How does a helical binder grip a surface that is part greasy patch, part open loop? Nonpolar side chains need covering, while a loop's backbone needs hydrogen-bond partners to replace any water pushed aside. This site on the human protein Hikeshi poses both problems to our 83-residue minibinder. Every structure here, and every gain, loss or tie, is computed rather than measured.

The target sequence is: MFGCLVAGRLVQTAAQQVAEDKFVFDLPDYESINHVVVFMLGTIPFPEGMGGSVYFSYPDSNGMPVWQLLGFVTNGKPSAIFKISGLKSGEGSQHPFGAMNIVRTPSVAQIGISVELLDSMAQQTPVGNAAVSSVDSFTQFTQKMLDNFYNFASSFAVSQAQMTPSPSEMFIPANVVLKWYENFQRRLAQNPLFW

The starting binder is: SPIQEEFEKLMERAEYYFEWAEKYYEYGDKEYALLFFEFAARLFRKAAELAKKNNDPESYKEAIEYAEEAQKYAEEIQKELEK

The two are predicted to dock like this:
Amino acid sequence: MFGCLVAGRLVQTAAQQVAEDKFVFDLPDYESINHVVVFMLGTIPFPEGMGGSVYFSYPDSNGMPVWQLLGFVTNGKPSAIFKISGLKSGEGSQHPFGAMNIVRTPSVAQIGISVELLDSMAQQTPVGNAAVSSVDSFTQFTQKMLDNFYNFASSFAVSQAQMTPSPSEMFIPANVVLKWYENFQRRLAQNPLFW
Amino acid sequence: SPIQEEFEKLMERAEYYFEWAEKYYEYGDKEYALLFFEFAARLFRKAAELAKKNNDPESYKEAIEYAEEAQKYAEEIQKELEK
């Protein structure tokens, strides 16, 4: 089971399963998207020796789907960020989705995940800069998000002596999580491309 | 020959993964670096098998040495991640 996240949008957790081993997410208004996060949802791992190849698809000038390998997710790398803003005029790659009866809306791109043997995954290479040094932006984003959450929540922490007789426990007022969420959303709205 | 052509494709692809594994490691994405070193090792070993079939001991040795180097990096990164 997989999730797909784009900054400023709701996380998608209900992939369209188009085959036993193939899953698809729709990305409307794909031209406004710079990055997409694909991650494993839940605790069910890939079978031993298997992982997920992640593809991006958009229509070409003739309306035919163009599929490009972005990269991978595996039990050892359960989430990844892919840059898609630079891909739309690139060459298509060989892909496992060509014979699939996939429902497609015009001007909607798709993320495809194909569960494959690691040996098969290794025999293809991602296109261009799809698997970018996402570490520069993703690590900075993740660290800033964690620091921001920790600092915000910590400012509202109360000692257990103030709340209950159970010693050594710290508590956070329930609304602190909501306040953090609202603040983080506002910052993303002000700079959605940072993501 | 077809075997030599496939050998060269495998070596090129393995080198791609090895080089990007080094980049991902430098940037701090140890999980992706590990995956790419493992992919490189798999491909170098496949190339070594082709070199053996092609009776090319120099190419065999080269591919195996790269495979062992990639595997060594992968094992080191795996230990780092287990901490």
């Amino acid at each position: 089971m997989f999730g797909c996240l784009v900054a400023g949008r709701l996380v998608q957790t209900a992939a369209q399963q188009v085959a036993e081993d193939k899953f698809v997410f729709d990305l409307p208004d794909y031209e406004s998207i710079n990055h997409v996060v694909v991650f494993m949802l839940g605790t069910i791992p890939f079978p031993e020796g298997m992982g997920g190849s992640v593809y991006f698809s958009y229509p070409d000038s003739n309306g035919m789907p163009v599929w490009q390998l972005l990269g991978f997710v595996t039990n050892g790398k359960p989430s990844a960020i892919f840059k898609i803003s630079g891909l739309k005029s690139g060459e298509g790659s060989q892909h496992p989705f060509g014979a699939m009866n996939i429902v497609r809306t015009p001007s909607v791109a798709q993320i495809g995940i194909s569960v494959e043997l690691l040996d098969s995954m290794a025999q293809q290479t991602p296109v261009g800069n799809a698997a970018v040094s996402s570490v520069d932006s993703f690590t900075q984003f993740t660290q800033k998000m964690l620091d921001n959450f920790y600092n915000f929540a910590s400012s509202f922490a109360v000692s257990q002596a103030q709340m209950t007789p159970s010693p050594s426990e710290m508590f956070i007022p329930a609304n602190v999580v909501l306040k953090w969420y609202e603040n983080f959303q506002r910052r993303l709205a002000q700079n959605p491309l940072f993501w | 020959s077809p075997i030599q052509e496939e050998f060269e494709k495998l070596m090129e692809r393995a080198e791609y993964y090895f080089e990007w594994a080094e980049k991902y490691y430098e940037y701090g994405d140890k999980e992706y670096a590990l995956l790419f070193f493992e992919f490189a090792a798999r491909l170098f070993r496949k190339a070594a098998e082709l070199a053996k079939k092609n009776n090319d001991p120099e190419s065999y040795k080269e591919a195996i040495e790269y495979a062992e180097e990639a595997q060594k990096y992968a094992e080191e990164i795996q230990k780092e991640l287990e901490k």

Each mutant is built from and compared with the reference, the best design so far.

Binder Y17, in helix 1, rests against target F72, A122, T125 and P126 and hydrogen-bonds to the Q124 backbone, while binder Y27 touches target V135. What happens to affinity with Y17N and Y27L?

Predicted affinity falls, so the reference stands. N17 makes only a hydrogen bond to the target's A122 backbone, and L27 merely grazes V135. Lost aromatic packing is a plausible cause, at either position or both.

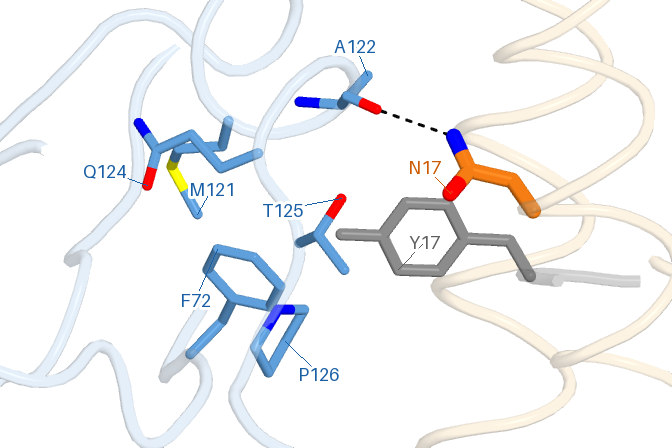
Y17N beside target F72, A122 and P126, with the old side chain gray, the new one orange and target residues blue. Throughout, dashed lines are the polar contacts of just the one model drawn; some don't hold up in repeat predictions, and the text doesn't count them.

Binder L10 has no stable target contact, and Y27 leans on target V135. Would you keep a mutant carrying L10M and Y27W?

Drop it; modelled binding suffers. W27 reaches target V132 and S133 and makes a backbone hydrogen bond to S134, but binder R13, Y16 and Y17 each lose some packing around target T125 and P126. Those losses may outweigh the gains, though neither substitution can be blamed alone.

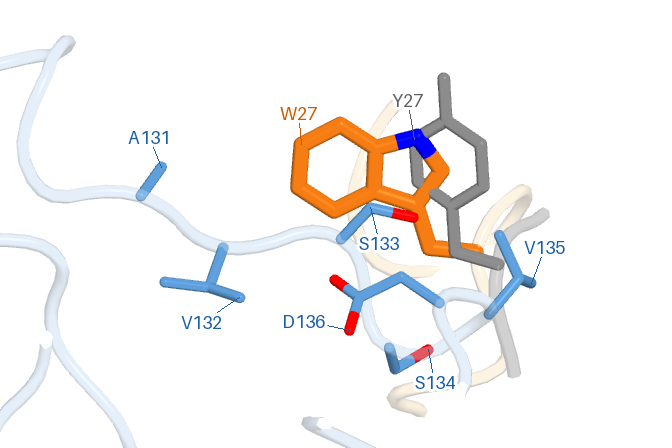
Y27W beside target V132, S133, S134 and V135.

Consider again the binder's Y17, spanning target F72 to P126, and its Y27, on target V135. Is Y17Q with Y27L likely to be harmful?

Yes, and the predicted loss is large. The mutant cannot be placed reliably on the target, leaving no contacts to interpret. Alongside L27, neither amide tried at position 17 appears to replace the ring.

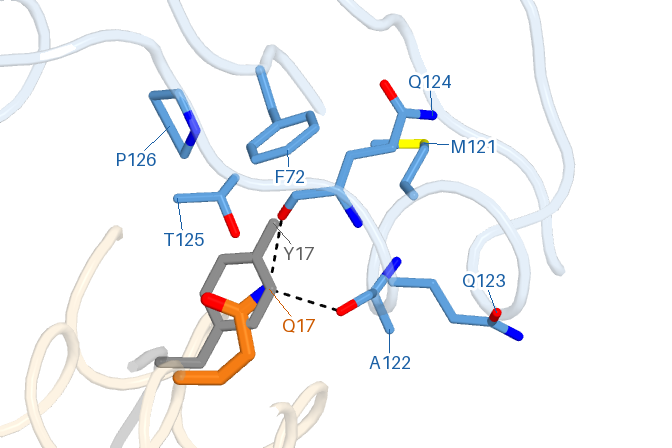
Y17Q near target F72, A122, Q124 and P126.

Y17W alone enlarges the binder ring that covers target F72 and bonds to the Q124 backbone. True or false: mutant and reference bind about equally?

True, by prediction, and Y17 stays. W17 still touches target F72 and P126 and now bonds to the A122 backbone. Another ring bearing a hydrogen-bond donor apparently does a comparable job.

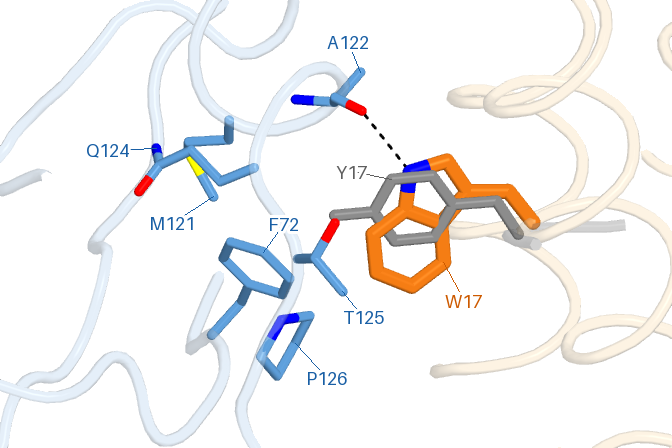
Y17W among target F72, A122 and P126.

Binder Y27 meets target V135, and L43, in helix 2, meets target A122. How would you rate Y27W with L43V?

Beneficial in the model, and this mutant becomes the reference. W27 spreads over target A131, V132 and S133, V43 still touches A122, and binder W20 gains contact with target G128. Perhaps the broad indole suits the loop while the shorter valine lets the helices settle, but the two arrive together.

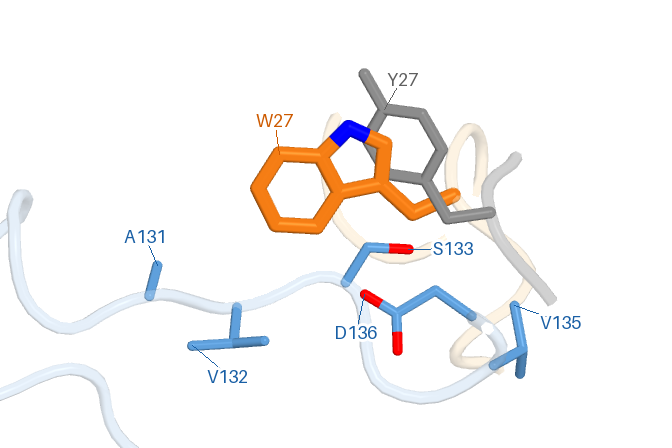
Y27W beside target A131, V132 and S133.

Binder V43 sits against target A122. What happens to affinity when V43L alone restores leucine?

Computed affinity slips slightly, so valine stays. L43 also touches A122, but binder W20 loses target G128. This isolates a small advantage for valine, possibly because less bulk here allows a better fit elsewhere.

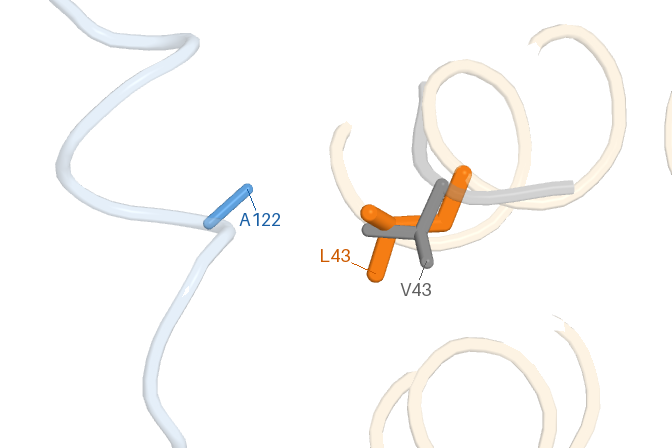
V43L opposite target A122.

Binder Y16 touches target T125 and bonds to the P126 backbone, W27 covers target A131 to S133, and V43 meets target A122. Would you keep Y16R, W27L and V43L together?

Drop them; predicted binding suffers greatly. R16 retains T125 but loses the backbone bond, L27 only brushes S133, and L43 remains on A122. Loosening two holds on the target loop probably adds to leucine's small cost at 43.

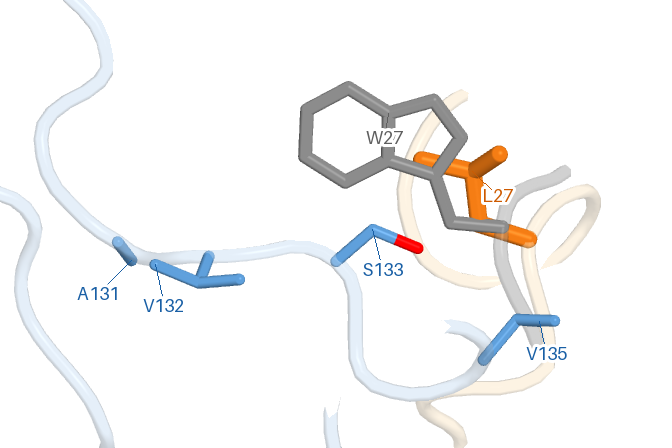
W27L near target A131, V132, S133 and V135.

Binder E26 makes no lasting target contact, whereas F36 lies against target F72. Is E26D with F36Y likely to harm binding?

No, the predicted effect is neutral, and the reference is unchanged. D26 stays out of contact and Y36 keeps F72. Preserving both the charge and the ring may explain the tolerance.

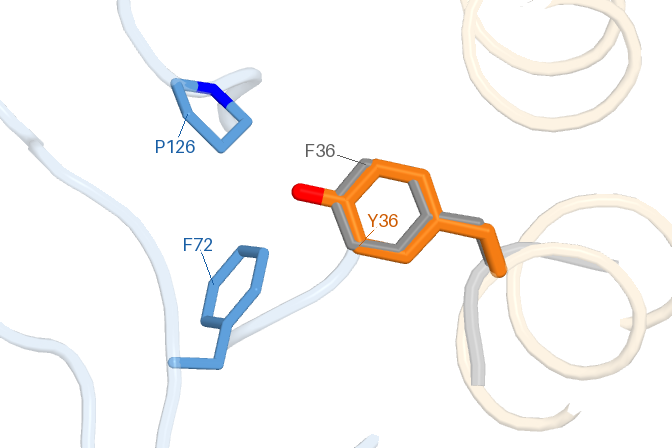
F36Y beside target F72 and P126.

W27L, E31Q and V43L replace binder residues that touch, respectively, target A131 to S133, G76 and K77, and A122. Is it true that this mutant and the reference bind about equally?

Not quite; it is predicted to bind slightly worse and is set aside. L27 just skims target V135, while Q31 and L43 keep their predecessors' partners. The earlier mutant sharing W27L and V43L fares much worse, which suggests that Y16R is costly, unless E31Q compensates here.

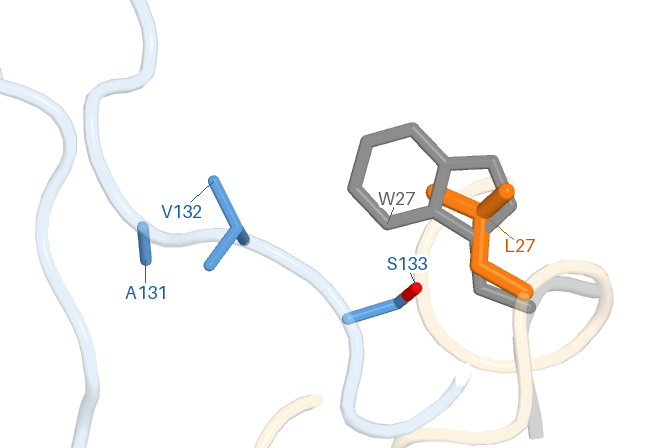
W27L alongside target A131, V132 and S133.

Binder Y16 and Y17 both engage target T125 and P126, with Y17 also reaching F72, A122 and Q124, and binder K46 hydrogen-bonds to target Q123. How would you rate Y16W, Y17H and K46R together?

Beneficial, the prediction says, and all three enter the reference. W16 lies on T125 and P126, and R46 adds packing to the bond with Q123. H17 gives up F72 and P126 but touches T125 and bonds to the backbones of both A122 and Q124. An imidazole, with its two nitrogens, may suit this exposed backbone, although no single substitution can claim the gain.

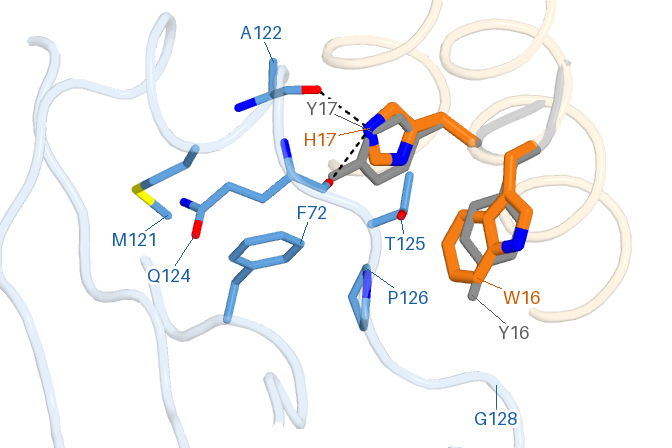
Y17H and Y16W near target A122, Q124, T125 and P126.

Binder H17 now bonds to the target's A122 and Q124 backbones, W27 covers target A131 to S133, and R46 holds target Q123. What happens to affinity with H17Y, W27L and R46K?

It is expected to fall, so the reference holds. Y17 recovers its former contacts and K46 keeps Q123, but L27 finds no steady partner and binder W20 loses target G128. The missing indole is the likeliest culprit, though it is not isolated.

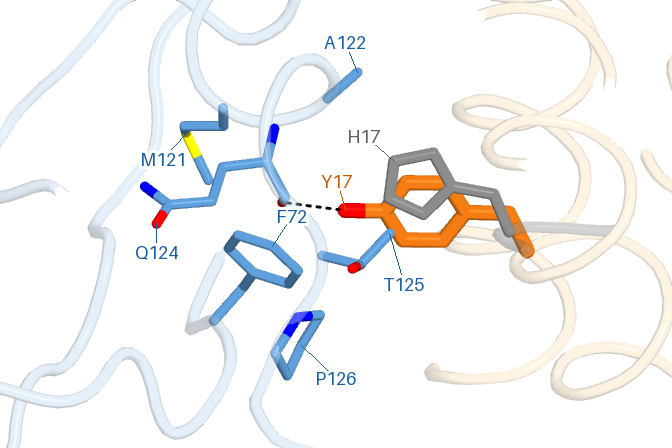
H17Y among target F72, A122, Q124 and P126.

In helix 2, binder F39 nestles among target F72, L118, M121 and A122, while E31 touches target G76 and K77 and V43 touches target A122. Would you keep E31N, F39M and V43T?

Drop them; modelled binding is far worse. No trustworthy arrangement of the complex emerges, so we can only reason from chemistry. Flexible methionine in place of a flat ring, and a hydroxyl in place of a valine methyl, could both weaken the nonpolar core of the interface. The shorter, uncharged N31 may contribute too.

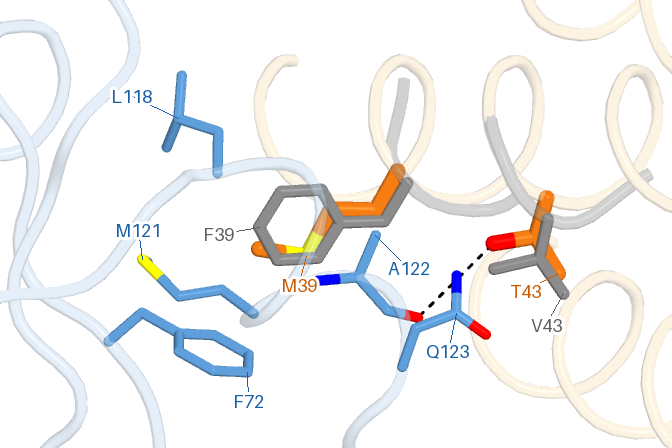
F39M and V43T facing target F72, L118, M121 and A122.

Recall that binder W27, V43 and R46 meet the target at A131 to S133, A122 and Q123. Is combining W27L, V43L and R46K likely to be harmful?

Yes, severely so in the prediction, and the reference stays. L27 and K46 hardly reach the target, while L43 extends to target Q123 and binder R13 loses a hydrogen bond to that residue. The longer leucine may disturb this neighbourhood, compounding the loss of the indole.

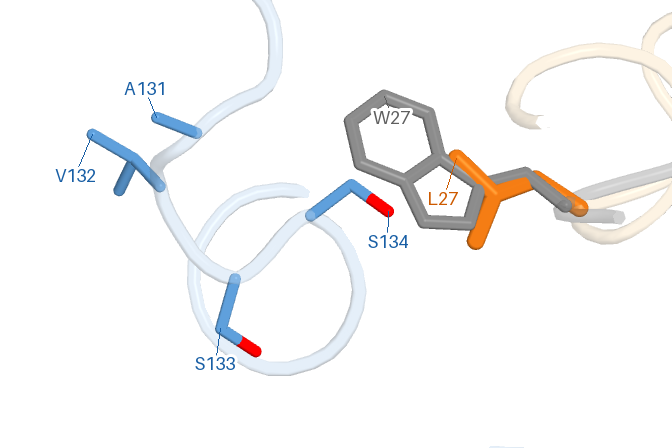
W27L near target A131, V132, S133 and S134.

Binder L10 grazes target Q123, W16 rests on target T125 and P126, and F36 touches target F72 and P126. True or false: L10M, W16Y and F36Y leave binding about the same?

False, narrowly; predicted binding is slightly better, and the mutant becomes the reference. Y16 keeps T125 and bonds to the target backbone at P126 and G128, Y36 keeps F72, and M10 has no stable contact. The new backbone bonds offer a plausible explanation, though the three effects cannot be separated.

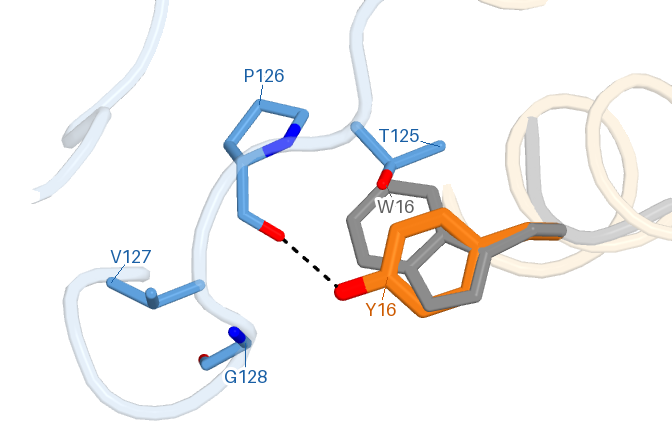
W16Y beside target T125, P126 and G128.

That mutant is the best overall. It differs from the start by L10M, Y17H, Y27W, F36Y, L43V and K46R, and is predicted to bind far better, with a confidently modelled interface.

Its sequence is: SPIQEEFEKMMERAEYHFEWAEKYYEWGDKEYALLYFEFAARVFRRAAELAKKNNDPESYKEAIEYAEEAQKYAEEIQKELEK

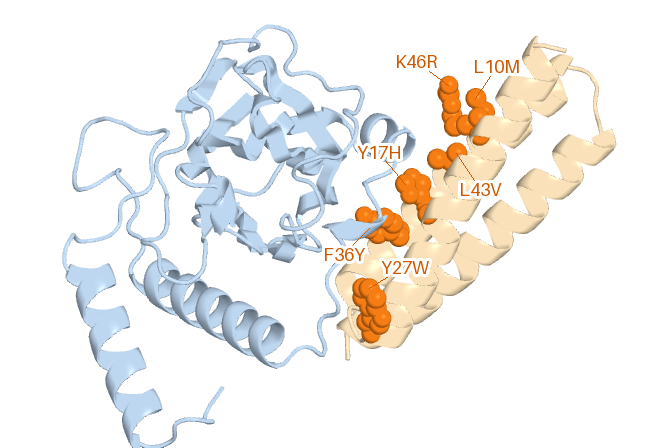
The final complex, with the target pale blue, the binder pale orange and side chains that differ from the start as orange spheres.

So what does Hikeshi want? On helix 2, the predictions favor nonpolar cover for target F72 and its neighbours: binder Y32, L35, F39, either phenylalanine or tyrosine at 36, and a compact valine at 43 against target A122. Binder D29 and R42 flank this patch with salt bridges to target K77 and D119, though neither is varied here.

On helix 1, they favor rings that fit the target's long loop: tyrosine or tryptophan at 16, a hydrogen-bonding ring such as histidine at 17, and tryptophan at 27, supported by R13 and W20. The case for M10 and R46 is weaker, since neither is tested alone or figures among the final design's steady contacts. The predictions disfavor leucine at 43 and, on the evidence of combined substitutions only, arginine at 16, amides at 17, leucine at 27, and E31N, F39M and V43T together.